# Mutating a minibinder against NirD

The target is the nitrite reductase small subunit NirD from Actinomycetes.

Target sequence: MTLTADNPTLVDLAWTDVCSLTDLEPEWGEAALLDGRQLAVFRLWDDQVVITSNLDPRTGSAVISRGIVGTRSGCPTVASPLHKESYSLITGECFGNPDLRLQIYLARVVAGRVQVAL

Starting binder sequence: MSMKERILRRLLKYKKALGITDKYYDELIERVKNADEDDVEELINLYFEAMFIIIKDYAPYFFENHDIKLRV

Folding the sequences together gives this model.
């Protein structure tokens, strides 16, 4: 099999194994610590996985994984425990506050394993 | 599943997984049980108050290494 260079970013990424998809409860997040980095790992109802920083952009507190997953106009969101700000799980943008952005990492599911590119 | 049931199940899961004995945490569980199912804002507020207890007293630093199996 010949690998192509059409998507070199994916080929060159160092994928870190995180967990099994079945370790995640749909519509909830879990915290993970990978190489000193605190992450929030979300399984959506359609089994897409989103991985974000666990750090709340407003305060720096590691609380995002304890947020509540929801939707807004078809967009998956997470509401932070602090001040209840809502962030897009697609773009990381805060609804109603352009100064705040939640960091989103590349994530994939391969053979039932959740992986992240840091 | 309703927001009330989602939150209640999650609070009980955390209590078991983290061995929470905090009496105010137990009070928050009872308030969720007694809350109006349609009062979603109150349910979310109660859940977040419980998360503050967890963050402050039970999991103030997150899981070490790559062990995501600490599901709470």
């Amino acid at each position: 099999m010949t690998l192509t260079a059409d998507n070199p970013t994916l080929v060159d990424l160092a994928w870190t194994d995180v967990c099994s998809l079945t370790d995640l409860e749909p519509e909830w997040g879990e915290a993970a610590l990978l190489d000193g980095r605190q992450l929030a790992v979300f399984r959506l109802w359609d089994d897409q996985v989103v991985i974000t920083s666990n750090l709340d952009p407003r305060t720096g507190s590691a609380v995002i994984s304890r947020g509540i997953v929801g939707t807004r106009s078809g967009c998956p969101t997470v509401a932070s425990p602090l001040h209840k700000e809502s962030y897009s799980l697609i773009t990381g943008e805060c609804f109603g506050n352009p100064d705040l952005r939640l960091q989103i990492y590349l994530a994939r599911v391969v053979a039932g394993r959740v992986q992240v590119a840091l | 599943m309703s927001m009330k049931e989602r939150i209640l199940r999650r609070l009980l899961k955390y209590k078991k997984a983290l061995g929470i004995t905090d009496k105010y945490y137990d009070e928050l569980i009872e308030r969720v049980k007694n809350a109006d199912e349609d009062d979603v804002e109150e349910l979310i507020n109660l859940y977040f108050e419980a998360m503050f207890i967890i963050i402050k007293d039970y999991a103030p630093y997150f899981f070490e290494n790559h062990d995501i199996k600490l599901r709470v």

All structures, and all gains, losses and neutral effects described here, are computed rather than measured.

## 1. N65→Y

N65→Y is predicted to be harmless, with no clear gain, so the starting design remains the template. Binder N65, in the C-terminal tail, only grazes target L33 and L34, and tyrosine finds no lasting partner. The binder moves, and its R10 loses a hydrogen bond to the target G29 backbone, apparently at little net cost.

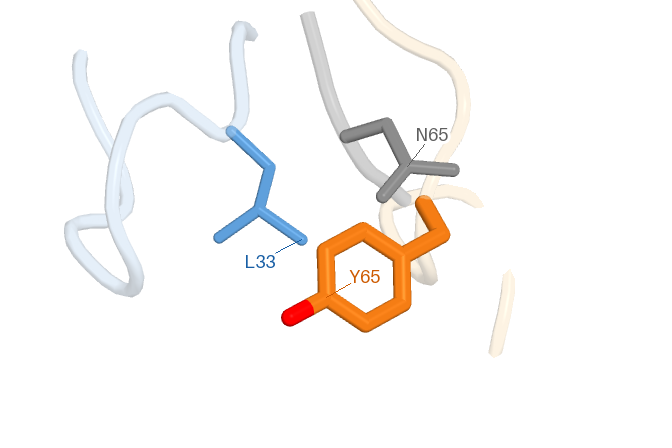
N65→Y near target L33, with the old side chain in gray, the new one in orange and target residues in blue. Only one of the repeated predictions is pictured each time, with dashes for its possible hydrogen bonds; the text goes by what most predictions agree on, which may be fewer bonds.

## 2. I44→F + N45→Q

Predicted binding is reduced by I44→F + N45→Q, both in helix 3. Phenylalanine rests against target I68 as isoleucine does, but the longer glutamine drops the hydrogen bond from N45 to target K84. Binder F48 also loses touch with target G67 and A79. Either added bulk or the missing bond could be responsible.

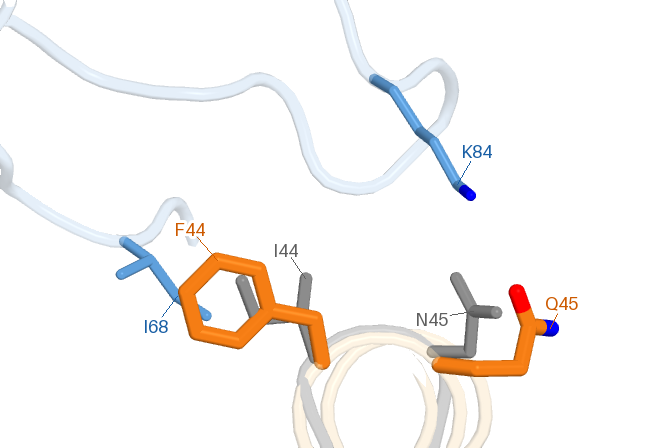
I44→F + N45→Q with target I68 and K84.

## 3. R6→M + N65→H

R6→M + N65→H is predicted to destabilize the complex severely, and no reliable binding arrangement emerges. In the template, R6 of helix 1 hydrogen-bonds to the target E27 backbone, which a methionine side chain cannot do. Since position 65 tolerates tyrosine, R6 is the likelier cause, though the pair does not prove it.

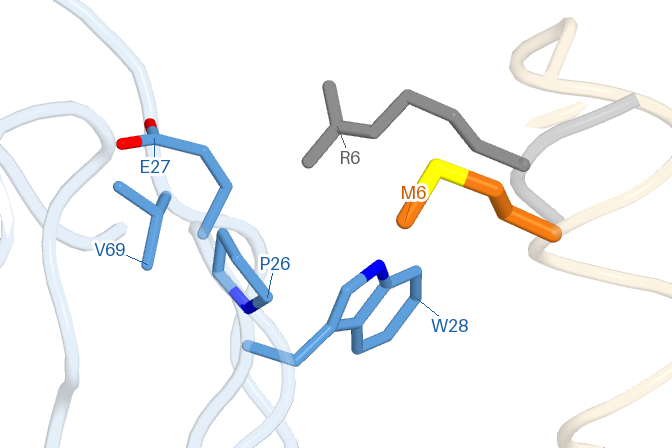
R6→M beside target P26, E27, W28 and V69.

## 4. F52→E

F52→E is predicted to be helpful and becomes the template. The helix 3 phenylalanine lies against target P81 and L82, whereas glutamate holds no regular contact. Binder M51 now reaches P81, and binder K13 gains a salt bridge to target E30, while F48 loses target G67 and binder I68 loses target C19. Removing the ring may let the helices seat better, so a hydrophobic contact is not necessarily worth keeping.

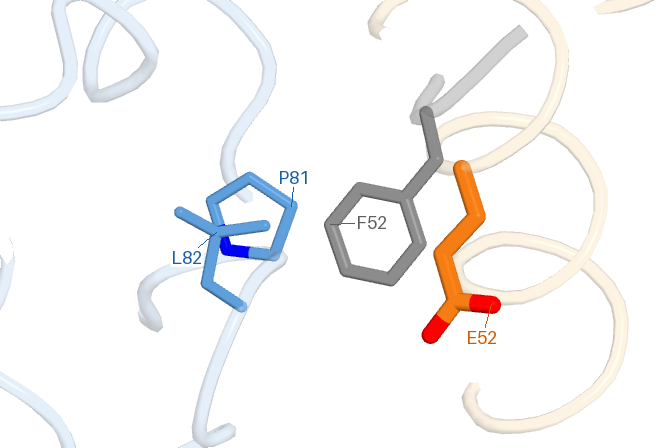
F52→E next to target P81 and L82.

## 5. I55→L

With I55→L, the binder is predicted to bind more weakly. Isoleucine in helix 3 meets target V63, but leucine only brushes target L82. The binder repositions, and its F62 leaves target A31 and Q38. The two side chains are equally large, so the branching pattern probably matters.

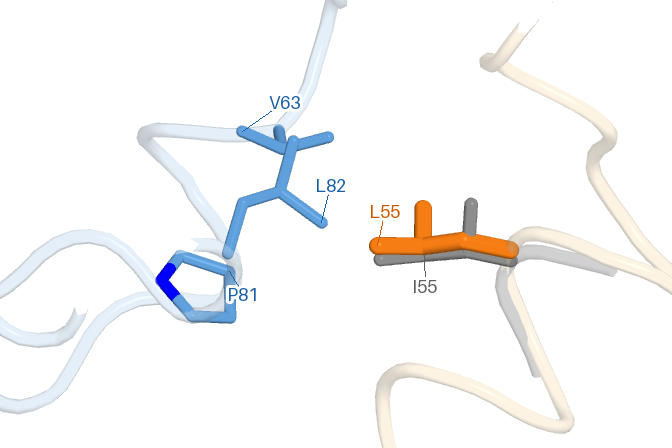
I55→L among target V63, P81 and L82.

## 6. R6→K + I68→L

The predicted effect of R6→K + I68→L is negative. Binder R6 hydrogen-bonds to the backbones of target E27 and V69, while lysine instead leans on target W28. In the tail, binder I68 has a main-chain hydrogen bond with target L33. Leucine loses it and only skims target E30. Both mutations remove backbone recognition, so either could contribute.

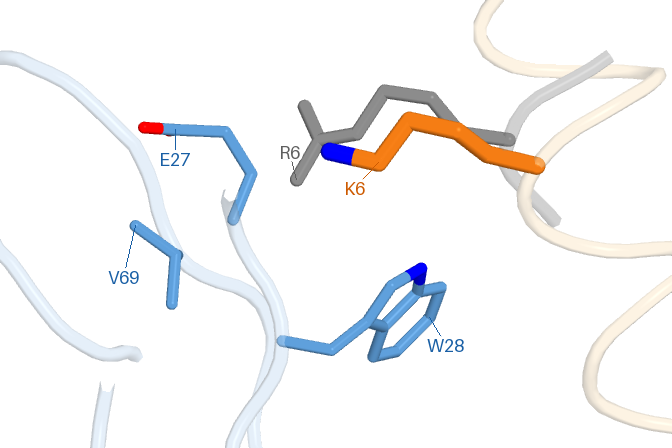
R6→K with target E27, W28 and V69.

## 7. Y14→D + I68→L

Y14→D + I68→L is predicted to be harmful. In helix 1, aspartate turns a faint contact with target S65 and R66 into a salt bridge with R66. Binder L68 nestles against target C19, L24 and E30 but again lacks the bond to L33. In the altered arrangement, binder R10 loses its salt bridge to target E25 and approaches the like-charged R66, which may offset the new contacts.

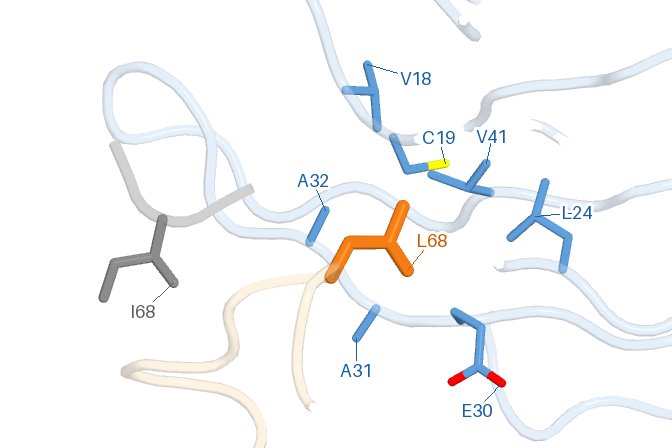
I68→L near target C19, L24 and E30, with the old binder overlaid on the new pose.

## 8. R6→K + N65→Y

Predicted binding is greatly reduced by R6→K + N65→Y. Lysine trades arginine's backbone hydrogen bonds for glancing contact with target E25 through W28, and position 65 stays unengaged. The binder slides, bringing its F63 and D67 to target R66 but breaking the salt bridge from its K13 to target E30. As N65→Y is neutral in the starting design, suspicion falls on the lysine.

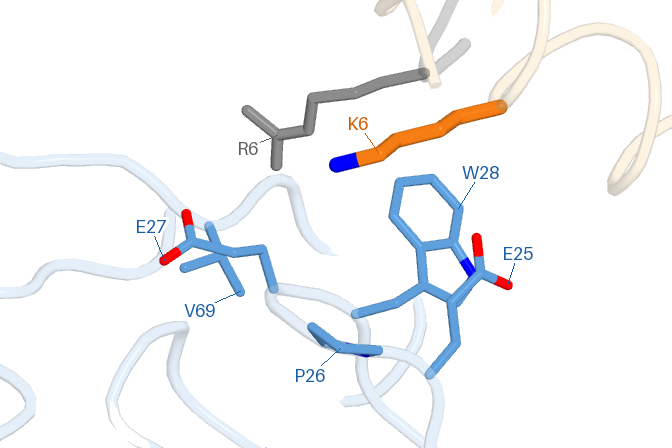
R6→K alongside target E25, P26, E27, W28 and V69.

## 9. I7→S

I7→S is predicted to be very harmful, leaving no dependable model of the complex. Binder I7, in helix 1, has only marginal contact with target W28 and I68, too little to explain the loss. A small polar serine may weaken the binder's own core or the hydrophobic setting of the neighboring R6 and R10.

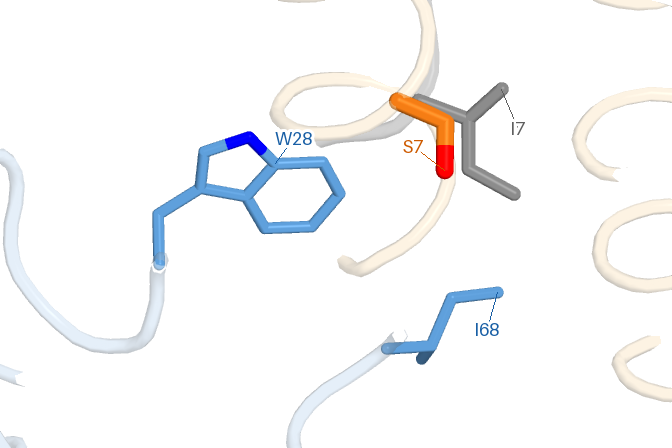
I7→S near target W28 and I68.

## 10. R10→K

R10→K is predicted to destabilize the complex greatly. At this helix 1 position, lysine keeps the salt bridges to target E25 and E30 and the contact with W28, but not the hydrogen bond to the G29 backbone. The binder tilts, with its K13, F48 and M51 losing target E30, A79 and P81, respectively. Charge alone seems insufficient: arginine's broad guanidinium group can serve several partners at once.

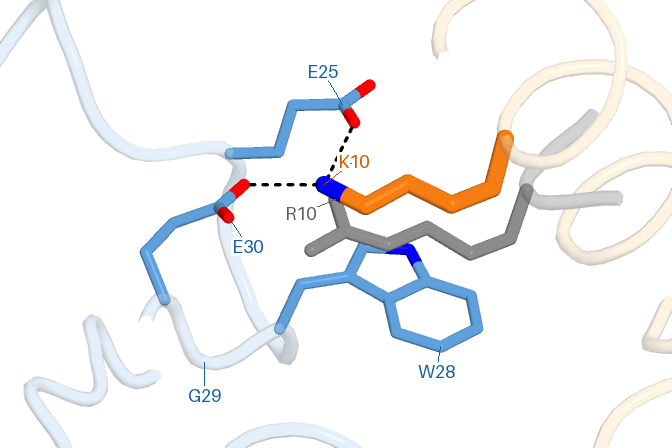
R10→K with target E25, W28, G29 and E30.

## 11. R6→K

R6→K alone is predicted to bind far more weakly. Lysine hydrogen-bonds to the target P26 backbone instead of E27 and V69, and lies along E25 and W28. The binder is displaced, and although its tail gains contacts with target R66 and Q38, R10 loses its salt bridges to target E25 and E30, and K13 its bridge to E30. Arginine probably holds helix 1 in register, and its loss could account for the earlier results involving R6.

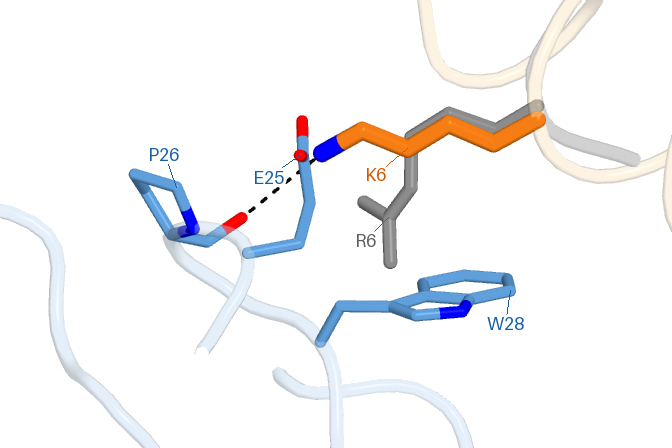
R6→K near target E25, P26 and W28, with the old binder overlaid on the new pose.

## 12. R9→A + Y47→Q

For R9→A + Y47→Q, the predicted effect is strongly negative, and the binder cannot be placed reliably. R9 in helix 1 merely grazes target E25. Y47 in helix 3 sets its ring against target W28 and I68 and hydrogen-bonds to the R66 backbone. Glutamine cannot supply that aromatic surface, making it the more plausible cause, though it is not tested alone.

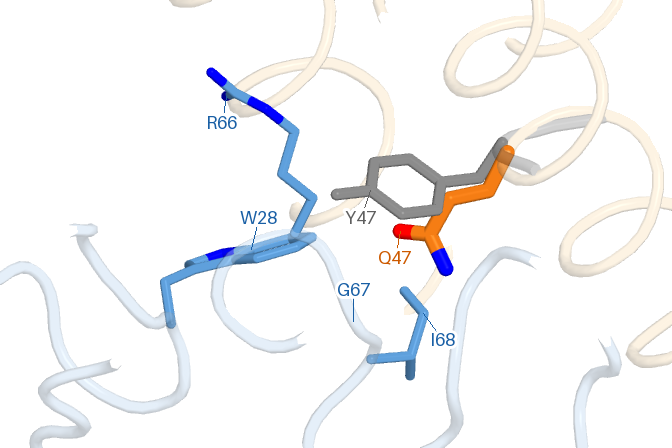
Y47→Q with target W28, R66, G67 and I68, the variant overlaid on the earlier pose.

## 13. D67→E + K69→I

D67→E + K69→I is predicted to destabilize the complex. In the tail, D67 sits loosely by target L33 through G36, while K69 makes a salt bridge and a backbone hydrogen bond with target D17 and touches L34. Neither replacement stays in contact. Losing the charge that pairs with D17 may release the tail.

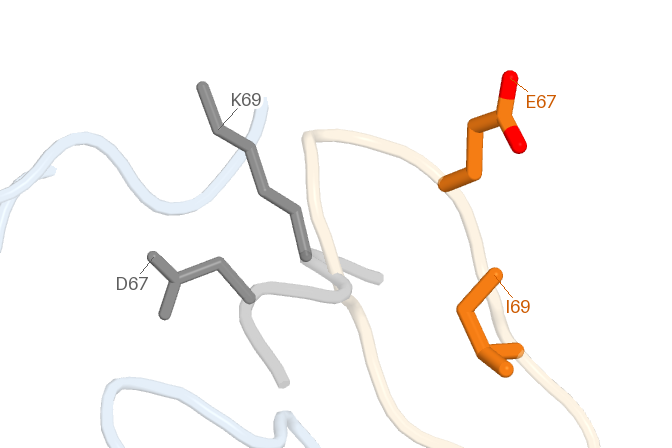
D67→E + K69→I, with the old binder overlaid on the new pose and no target residue close enough to draw.

## 14. R10→Y + K69→Q

R10→Y + K69→Q is predicted to be severely harmful, with no trustworthy docking. The pair removes the positive charges facing target E25 and E30 in helix 1 and target D17 in the tail. Given that even lysine is costly at position 10, tyrosine may be enough to explain the result.

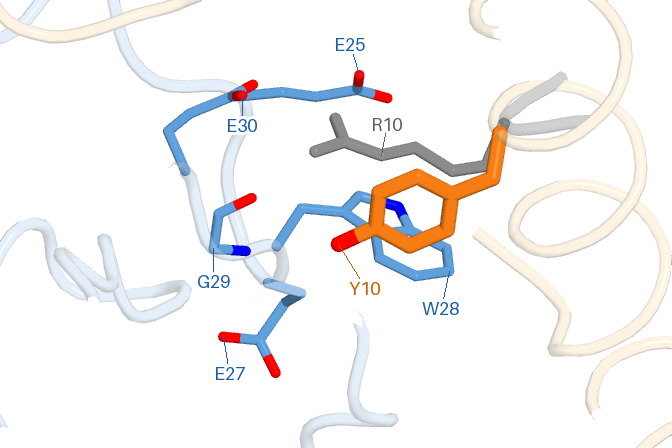
R10→Y among target E25, W28, G29 and E30, the variant overlaid on the earlier pose.

## 15. A59→G

Predicted binding is reduced with A59→G. Alanine, in the loop after helix 3, has a slight contact with target R66 that glycine lacks. The binder changes position, and its F62 parts from target A31 and Q38. Glycine's flexibility may loosen the start of the tail.

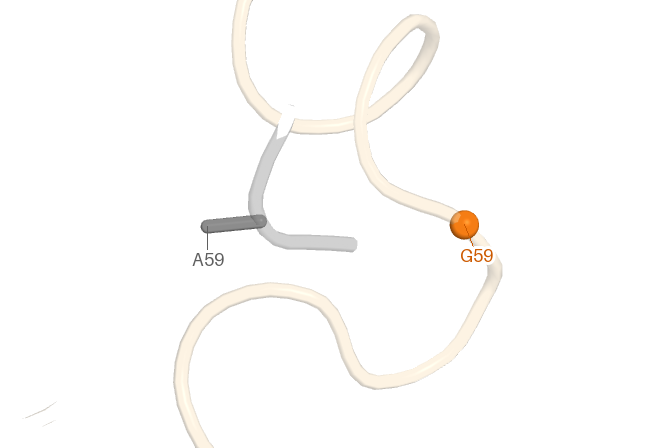
A59→G, with the old binder overlaid on the new pose and no target residue close enough to draw.

## 16. I68→V + R71→K

The I68→V + R71→K variant is predicted to bind more weakly. Binder I68 and R71 form main-chain hydrogen bonds with target L33 and A31, respectively, and neither replacement stays engaged. The mutations leave the main-chain groups intact, so the side chains presumably help position the tail along this target strand.

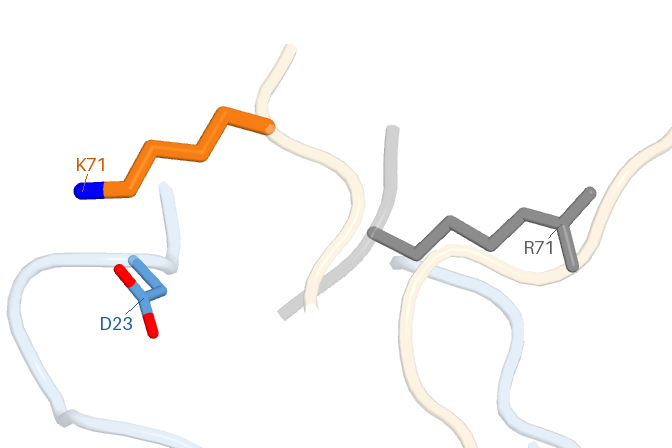
R71→K near target D23, with the old binder overlaid on the new pose.

## 17. M1→R + F63→N

Predicted binding is improved by M1→R + F63→N, which becomes the template. Neither the N-terminal residue nor tail position 63 has a persistent target contact before or after, so the contacts do not explain the gain. Making unengaged hydrophobic residues polar may help indirectly, but neither mutation can be credited alone.

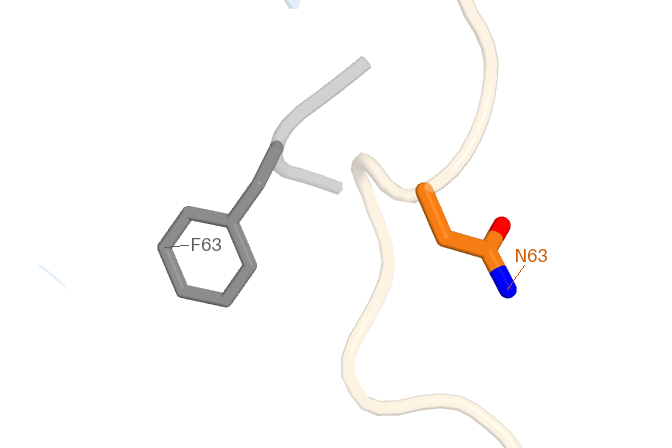
F63→N, with the old binder overlaid on the new pose and no target residue close enough to draw.

## The final design

The best design carries M1→R + F52→E + F63→N. It is predicted to bind far more tightly than the starting design, with a confidently modelled interface.

Final binder sequence: RSMKERILRRLLKYKKALGITDKYYDELIERVKNADEDDVEELINLYFEAMEIIIKDYAPYFNENHDIKLRV

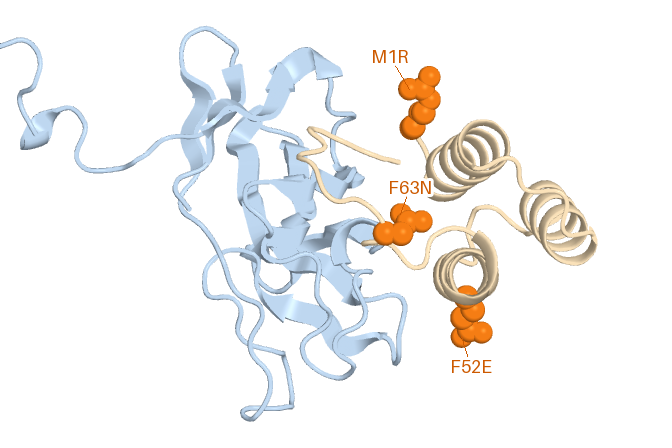
The final complex, with the target in pale blue, the binder in pale orange and the mutated side chains as orange spheres.

## What NirD wants from a binder

In helix 1, the predictions favor arginine at positions 6 and 10, facing the acidic target segment from E25 to E30 and bonding to its backbone. Lysine is a poor substitute at either. Binder K13 adds a salt bridge to target E30, and isoleucine is strongly preferred to serine at position 7.

In helix 3, the favored design keeps Y47 against target W28, R66 and I68, and F48 against target I68, A79 through P81 and K84, although F48 is never varied. Binder I44 and M51 extend this hydrophobic face, and N45 hydrogen-bonds to target K84. Isoleucine is preferred to leucine at 55, and glutamate to phenylalanine at 52.

In the tail, the predictions favor keeping binder I68 and R71 paired with the target backbone at L33 and A31, and K69 beside target D17, though this evidence comes from paired mutations. They argue against glycine at 59, and against assuming that a similar side chain is safe or that an extra contact will improve predicted binding.